The target is an AlpA family transcriptional regulator from Desulfovibrionaceae.

Target sequence: MHVDAYADLEKTLPPILSRTEVPKLTGGLISAGRLANLDCEGKGPRRITLGRKVGYTRADFIAWMRSRGGQSEAEG

Starting antibody Fv, numbered sequentially along each chain: VH: QVQLQESGPGLVKPSQTLSLTCSFSGFSLSDYSNALGWIRQPSGKGLEWLAHIEGDDTIWYNPSLKSRLTISKDTSKNQVSLKITSVTAADTAVYFCAHLDLDVLSFDYWGQGTLVTVSS VL: DIQMTQSTSSLSASVGDRVTITCRASQSINNHLNWYQQKPGKAVKLLIYYASNLESGVPSRFSGSGSGTDYTLTISSLQQEDFATYFCQQTHRQPTTFGQGTKLEIK

Folding the sequences together gives this model.
């Protein structure tokens, strides 16, 4: 995934993303279950909660995506 | 309202493939917020998670059993199936299907369970 | 894999008693812990999620507490319908794992 792709994604994402809507918002790049497991391991984006619902600010989610995306270009 | 019902063969011979079906209603497994999994319980023992499948077709298997497990869904029939190959007596258990809430990773709705016995 | 241990396999109590059931994880699980109730012939019921949050429709006499590796389920005043087997579950790391269960019996 290109750095430019993250910039375009940042322009279209809502200010707060629900975890369960992330697959739709990212074209299926990451599932809700994967985010949940990463979050439980302390490896996910900084989260916000409202009752039992989990979400992320756009800024935190994009920063998290960029840190992982830099890995995909050079890494296997 | 959410309902889940397991069906299975009752009796399976060692080395055969065990096939289970979960029929559900009250939610759609085309909805990315939903997941459905399989948990088993040998008589008088604890629960063991086997697998689950998410609305976006993402699949998770218990690594200790992964080589023998296949989970699949048929969203048009509201069914999820589990196959376990090369069964032994250790696979004798009550098999449950359950809905997984992906926000909290809890199994919030369960079926009644179906007993499968592996015996000659 | 994270092992979940419920050191008491069976526990006898009377209606009205305060009951505690314990669950220990083999490593810290940061409150990623659920509690379930199982009765013979009935669907398993979720009671508590994230260590201390009461599931909707569960009576307020149930509560959960703990941190790190040590967690408890408390029933403040035991009712006849509470005689069941109780399981904890960790969701901190795949594969998710359950305790062996604690059977709560009428005294």
């Amino acid at each position: 995934m290109h750095v430019d792709a993250y910039a375009d994604l940042e322009k279209t994402l809502p200010p707060i993303l629900s975890r369960t809507e992330v697959p739709k918002l990212t074209g299926g790049l990451i599932s809700a279950g994967r985010l949940a497991n990463l979050d439980c391991e302390g490896k996910g984006p900084r989260r916000i909660t409202l009752g039992r619902k989990v979400g992320y600010t756009r800024a935190d989610f994009i920063a998290w995506m960029r840190s992982r995306g830099g890995q995909s270009e050079a890494e296997g | 309202q959410v309902q889940l019902q397991e069906s299975g063969p009752g009796l399976v011979k060692p080395s055969q493939t065990l096939s289970l079906t979960c029929s559900f209603s009250g939610f759609s497994l085309s909805d990315y917020s939903n997941a459905l999994g399989w948990i088993r319980q040998p008589s008088g023992k604890g629960l063991e998670w086997l697998a689950h499948i998410e609305g976006d077709d993402t699949i998770w298997y218990n690594p200790s059993l992964k080589s023998r497990l296949t989970i699949s869904k048929d969203t048009s029939k509201n069914q999820v199936s589990l196959k376990i190959t090369s069964v032994t007596a250790a696979d004798t258990a009550v098999y449950f299907c359950a809905h997984l809430d992906l926000d909290v990773l809890s199994f919030d709705y369960w079926g009644q369970g179906t007993l499968v016995t592996v015996s000659s | 894999d994270i092992q979940m241990t419920q050191s008491t396999s069976s526990l006898s109590a009377s209606v009205g008693d305060r009951v505690t059931i314990t669950c220990r994880a083999s490593q810290s699980i940061n409150n990623h812990l659920n509690w379930y109730q199982q009765k013979p012939g009935k669907a398993v019921k979720l009671l508590i999620y994230y260590a201390s949050n009461l599931e909707s429709g569960v009576p307020s006499r149930f509560s959960g507490s703990g941190s790190g590796t040590d967690y408890t389920l408390t029933i403040s005043s035991l009712q006849q319908e509470d005689f069941a087997t109780y399981f904890c579950q960790q969701t901190h790391r795949q594969p998710t794992t359950f305790g062996q269960g604690t059977k709560l019996e009428i005294k």

Every structure and every effect on binding here is a computer prediction, not a measurement.

Step 1 makes the edits heavy Asn34Asp and heavy Ile59Thr, which together are predicted to be harmless but bring no gain. The positions lie in CDR-H1 and CDR-H2, and neither keeps a lasting contact with the target before or after. That probably explains why a new charge and a smaller, more polar side chain matter so little. The starting design remains the reference, the best design so far, on which each step builds and against which it is judged.

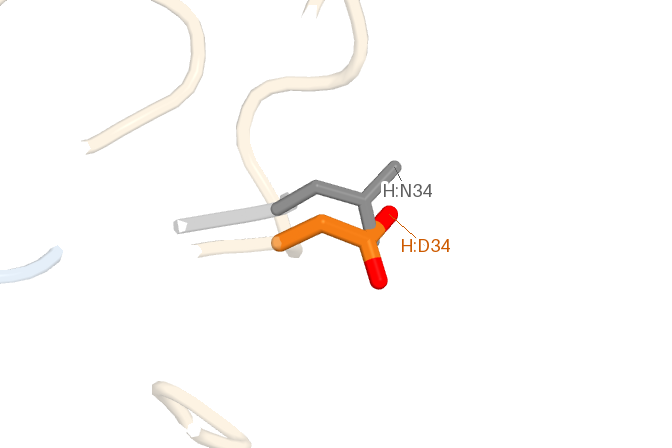
Heavy Asn34Asp is shown with the old side chain in gray and the new in orange; target residues, blue in close-ups, are too distant to appear here. In every panel, a dashed line is a polar contact in that particular model; the text counts only contacts that most of the models share.

Step 2 pairs heavy Val104Tyr with light His32Met, and predicted affinity falls sharply. In the reference, the valine in CDR-H3 rests against target Arg52, and the histidine in CDR-L1 against target Cys40. The variant cannot be placed reliably on the target, so its contacts are unknown. Tyrosine adds bulk and methionine removes a polar ring, and either or both could be responsible. Neither edit is kept.

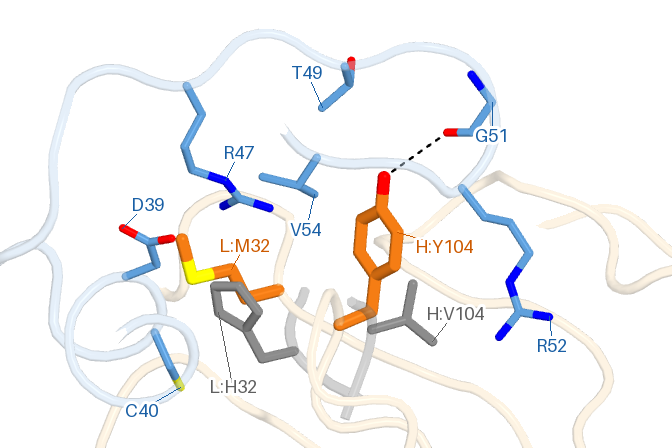
Heavy Val104Tyr and light His32Met are shown with target residues including Cys40, Arg47, Arg52 and Val54.

Step 3 tries light His32Asn, which is predicted to strengthen binding. Like histidine, asparagine lies against target Cys40, a helix residue, but it also forms a hydrogen bond to that residue's backbone. The compact amide seems to have the reach and geometry for a bond that the ring does not make. This variant becomes the reference.

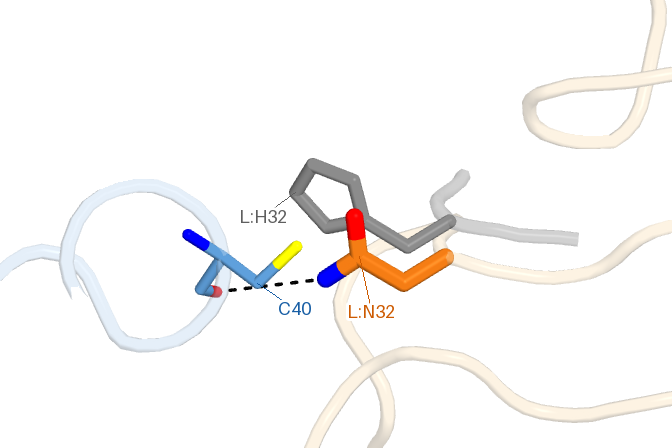
Light His32Asn is shown beside target Cys40.

Step 4 combines heavy Asp103Trp and light His92Lys, a change expected to hurt a great deal. Heavy Asp103, in CDR-H3, lies against target Lys53 and forms a salt bridge with it. It also hydrogen-bonds to the backbone of target Val54 and, through its own backbone, to target Arg19. Light His92, in CDR-L3, bonds to the backbone of target Cys40 and touches target Glu41. No dependable arrangement emerges for the variant. Replacing a small, well-connected acid with a large neutral ring is a plausible cause, though the lysine may contribute. Both edits are dropped.

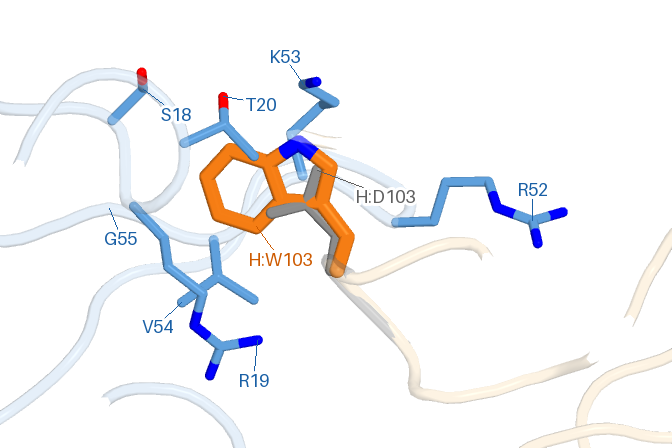
Heavy Asp103Trp is overlaid on the reference pose, near target Arg19, Arg52, Lys53 and Val54.

Step 5 introduces heavy Ser33Ala and light Thr91Val, and predicted affinity rises. Heavy residue 33, in CDR-H1, sits against target Thr20 before and after, while light residue 91, in CDR-L3, only grazes target Cys40 in either form. The new contact is elsewhere, between light Arg93 and target Glu41. Each edit removes a hydroxyl, which may lower the cost of shedding water or let a loop settle differently, but their contributions cannot be separated. Both pass into the reference.

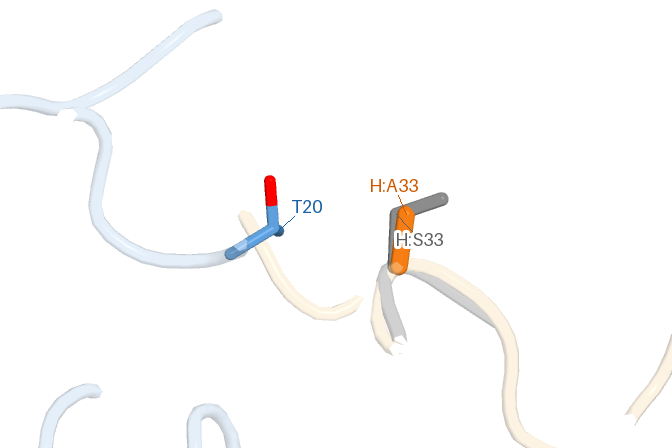
Heavy Ser33Ala is shown beside target Thr20.

Step 6, heavy Leu105Pro with light Asn32Ser, is predicted to weaken binding greatly. The proline in CDR-H3 keeps leucine's contact with target Ala36 and also reaches Cys40, and the serine preserves asparagine's packing and hydrogen bond at target Cys40. However, heavy Leu102 loses target Ala32, and light Arg93 leaves target Glu41 and comes near target Lys43, another positive charge. Proline restricts the backbone and may distort the loop, although the serine is not cleared of blame. The reference stands. An edit can keep its own contacts while others around it give way.

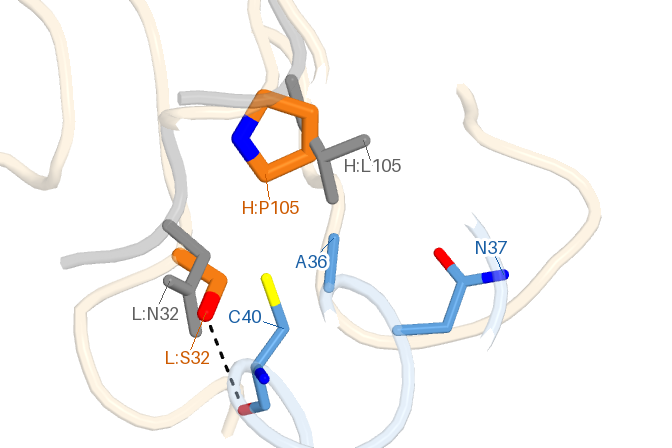
Heavy Leu105Pro and light Asn32Ser are shown with target Ala36, Asn37 and Cys40.

Step 7 restores a starting residue with light Asn32His, and this is predicted to be harmful. Histidine still touches target Cys40, but the backbone hydrogen bond disappears, and light His92 and Arg93 both lose their packing against target Glu41. This mirrors step 3 and supports the inference that the bond is useful, perhaps also by holding CDR-L3 near the target helix. Asparagine stays.

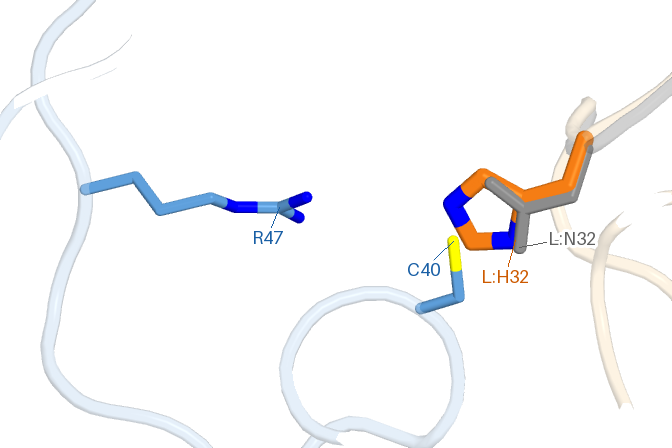
Light Asn32His is shown with target Cys40 and Arg47.

Step 8 makes the edit heavy Leu102Tyr in CDR-H3, and predicted affinity falls. Tyrosine retains leucine's backbone hydrogen bond to target Arg19 and its contact with Ala32, and extends to Gly33. Heavy Trp60 also meets target Gly33 and heavy Asp108 gains a salt bridge to target Arg52, while light Arg93 loses target Glu41. These contacts do not readily explain the result, though the ring may fit less comfortably against the helix. Leucine is retained.

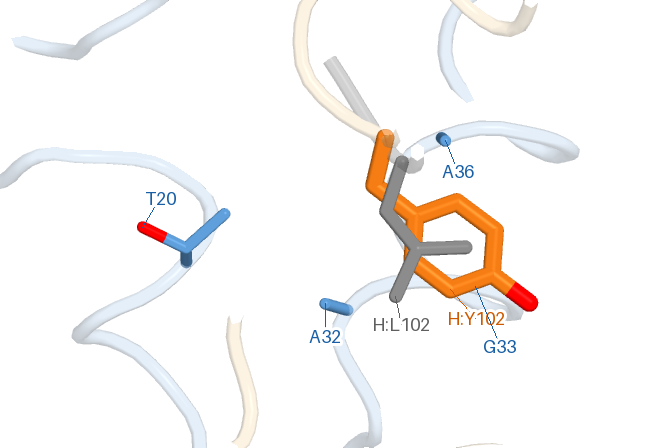
Heavy Leu102Tyr is shown with target Thr20, Ala32, Gly33 and Ala36.

Step 9 brings together heavy Glu54Asn and light Asn32Leu, which are expected to hurt badly. In the reference, heavy Glu54 in CDR-H2 hydrogen-bonds to target Ser31 and the backbone of Gly33, and light Asn32 bonds to the backbone of target Cys40. The variant's position on the target is uncertain. Asparagine is shorter than glutamate and uncharged, and a leucine side chain cannot hydrogen-bond, so both sites may suffer. The reference is unchanged.

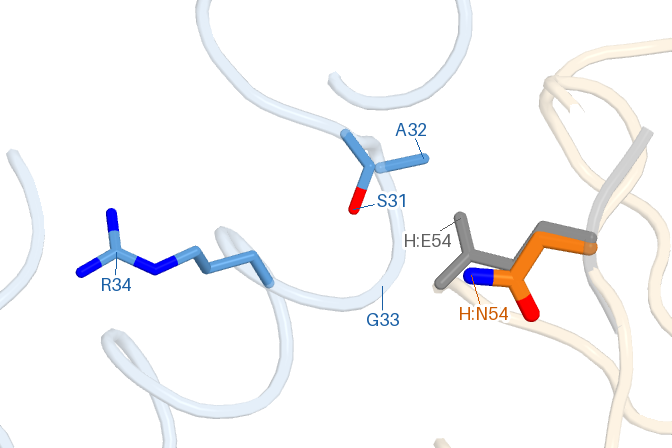
Heavy Glu54Asn is overlaid on the reference pose, with target Ser31, Ala32, Gly33 and Arg34.

Step 10 tests heavy Ser106Asn and light Asn30Ser, and the pair is predicted to be very harmful. Heavy Ser106 in CDR-H3 only brushes target Arg52, as light Asn30 in CDR-L1 does target Cys40, yet the variant yields no trustworthy complex. Such faint contacts do not account for the loss; an effect on loop shape is one possibility. Neither edit is carried forward.

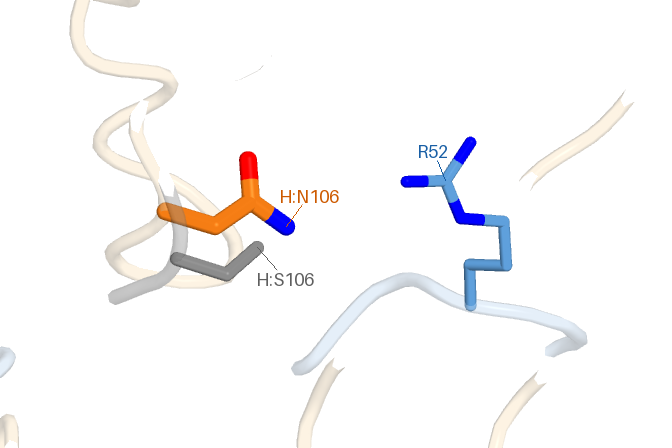
Heavy Ser106Asn is shown beside target Arg52.

Step 11 pairs heavy Val104Thr with light Tyr50Asp, and is expected to help. Threonine has nearly the shape of valine and keeps its place against target Arg52. Light residue 50, in CDR-L2, has no persistent target contact in either form. Elsewhere, heavy Asp108 gains a salt bridge to target Arg52, joining heavy Asp101 and light Glu55. A more polar, more negative surface plausibly suits this basic part of the target, though neither edit can be credited alone. Both enter the reference.

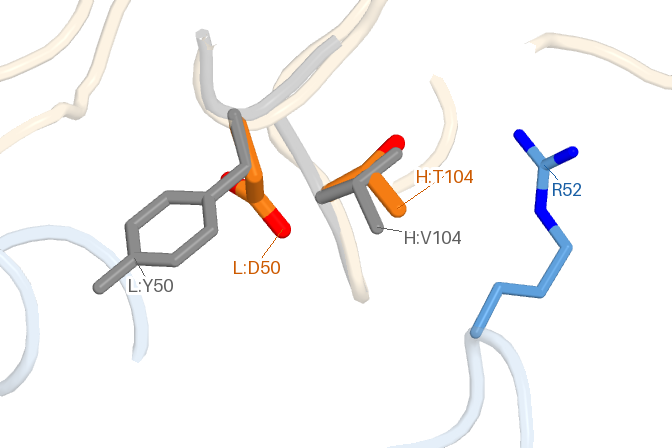
Heavy Val104Thr and light Tyr50Asp are shown with target Arg52.

Step 12, heavy Thr104Tyr, is predicted to weaken binding. The ring keeps the contact with target Arg52 and reaches Val54. Heavy Ser106 gains a hydrogen bond to target Arg52, and light Asp50 a salt bridge to target Arg47. Heavy Asp103, however, trades its hydrogen bond to the backbone of target Val54 for simple packing. The larger side chain may shift the loop on the target strand, at a cost the added contacts do not repay. Threonine stays.

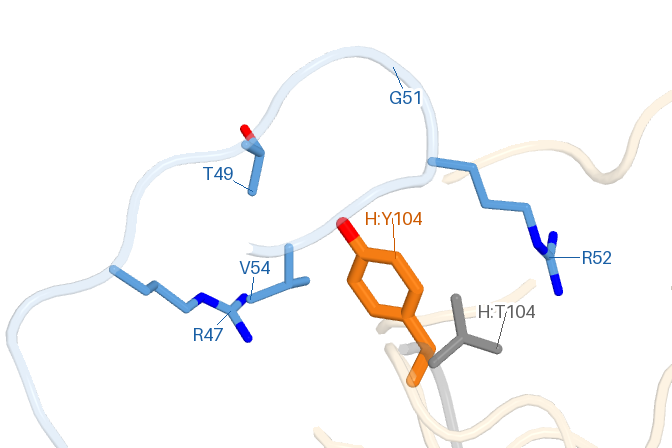
Heavy Thr104Tyr is shown with target Arg47, Thr49, Gly51, Arg52 and Val54.

Step 13 tries heavy Tyr32Gln in CDR-H1, and predicted affinity is about the same. Tyrosine lies against target Pro23 and Lys24. Glutamine still touches Pro23 and hydrogen-bonds to the backbone of target Thr20 and Lys24. Meanwhile heavy Leu105 gains target Asn37, and heavy Thr104 loses target Arg52. The gains and losses appear to balance, and the reference keeps its tyrosine.

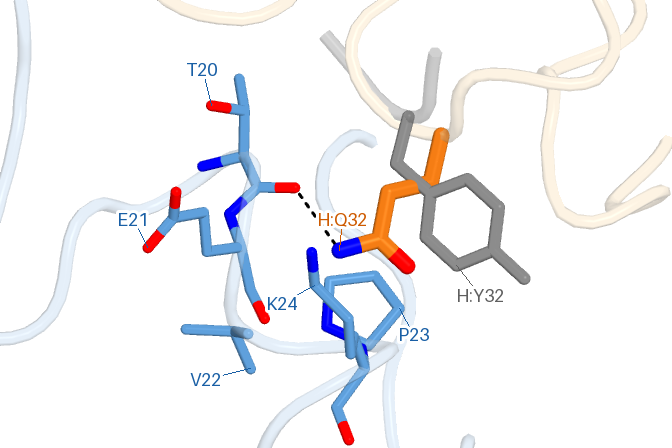
Heavy Tyr32Gln is shown along target residues Thr20 to Lys24.

Step 14 combines heavy Asp56Tyr and heavy Leu102Asp, and predicted affinity falls steeply. In the reference, heavy Asp56 in CDR-H2 skims target Pro23 and Ser31, while heavy Leu102 covers target Ala32 and bonds through its backbone to Arg19. The variant has no reliable placement. A charge facing alanine would probably lose water without gaining a partner, but the bulky tyrosine could also interfere. Both edits are set aside.

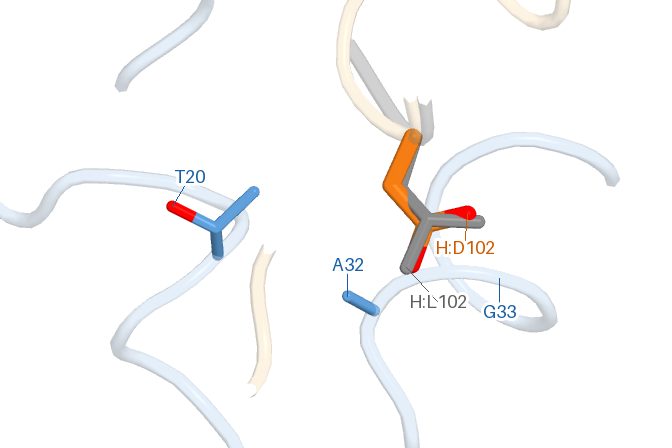
Heavy Leu102Asp is overlaid on the reference pose, with target Thr20, Ala32 and Gly33.

Step 15 introduces heavy Glu54Leu and heavy Leu102Ser, which are predicted to weaken binding severely. The complex is too uncertain for new contacts to be read. Leucine cannot reproduce glutamate's hydrogen bond to the backbone of target Gly33, and serine offers little nonpolar surface to target Ala32. Neighbouring target residues seem to call for different chemistry, although the pair does not reveal which loss matters more. The reference holds.

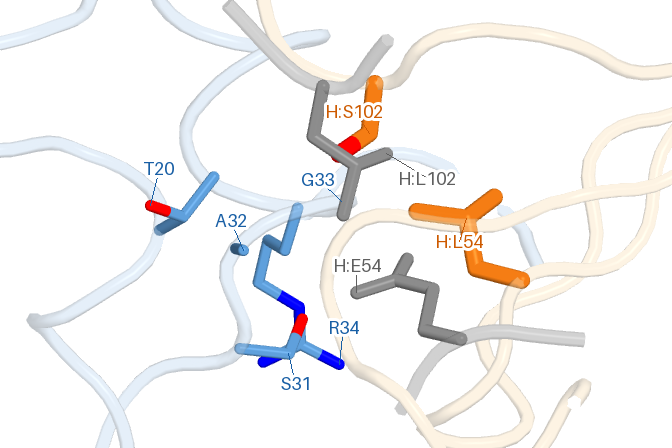
Heavy Glu54Leu and Leu102Ser are shown with target Thr20 and Ser31 to Arg34.

Step 16 makes the edits heavy Leu102Thr and heavy Asp103Phe, and is predicted to be strongly harmful. In the reference, both positions bond through their backbones to target Arg19; how the variant would sit is unresolved. Threonine offers less reach toward target Ala32, and phenylalanine lacks the carboxylate that engages target Lys53 and Val54. Either change could unseat this stretch of CDR-H3, and neither is adopted.

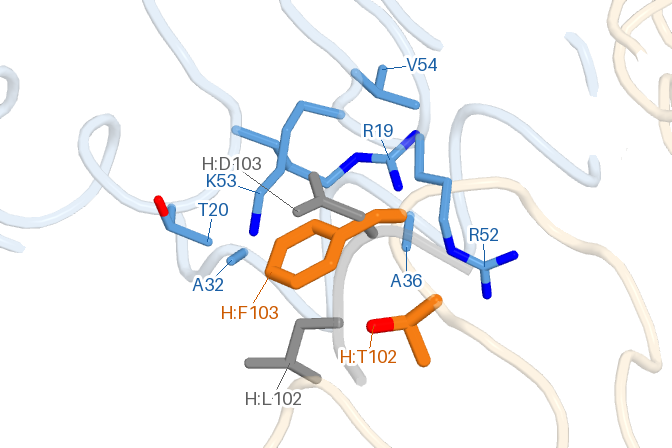
Heavy Leu102Thr and Asp103Phe are shown with target residues including Arg19, Ala32, Lys53 and Val54.

The best design overall is the reference from step 11, carrying heavy Ser33Ala and Val104Thr with light His32Asn, Tyr50Asp and Thr91Val. Its predicted binding is far stronger than that of the starting design, and its interface is modelled with confidence.

Final sequence: VH: QVQLQESGPGLVKPSQTLSLTCSFSGFSLSDYANALGWIRQPSGKGLEWLAHIEGDDTIWYNPSLKSRLTISKDTSKNQVSLKITSVTAADTAVYFCAHLDLDTLSFDYWGQGTLVTVSS VL: DIQMTQSTSSLSASVGDRVTITCRASQSINNNLNWYQQKPGKAVKLLIYDASNLESGVPSRFSGSGSGTDYTLTISSLQQEDFATYFCQQVHRQPTTFGQGTKLEIK

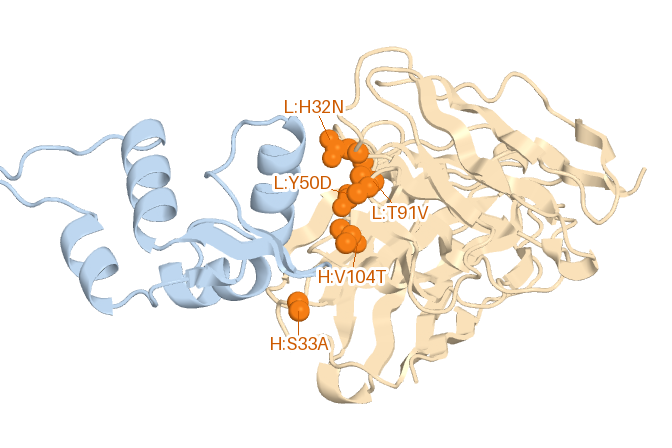
The whole final complex is shown with the target in pale blue, the binder in pale orange and the side chains that differ from the start as orange spheres.

Against this target, the predictions favor an acidic surface facing Arg52 and Lys53. Heavy Asp101, heavy Asp108 and light Glu55 pair with the arginine, which light Tyr49 also touches, while heavy Asp103 pairs with the lysine and bonds to the adjoining strand. In the same CDR-H3 loop, they favor leucines at heavy 102 and 105 against target Ala32 and Ala36, and a compact side chain such as threonine at heavy 104.

They also favor polar side chains that reach the target's backbone, most clearly light Asn32 at target Cys40 and, less directly, heavy Glu54 at target Gly33. Light His92 and Arg93 sit against target Glu41, the arginine forming a salt bridge, and heavy 32 accepts tyrosine or glutamine. Heavy Ala33 with light Val91, and heavy Thr104 with light Asp50, are supported only as pairs.

The predictions argue against tyrosine at heavy 102 or 104, despite the added contacts, and against histidine at light 32. On the less certain evidence of paired edits, they also discourage aromatic rings at heavy 103, small polar or charged residues at heavy 102, proline at heavy 105 and the loss of glutamate at heavy 54.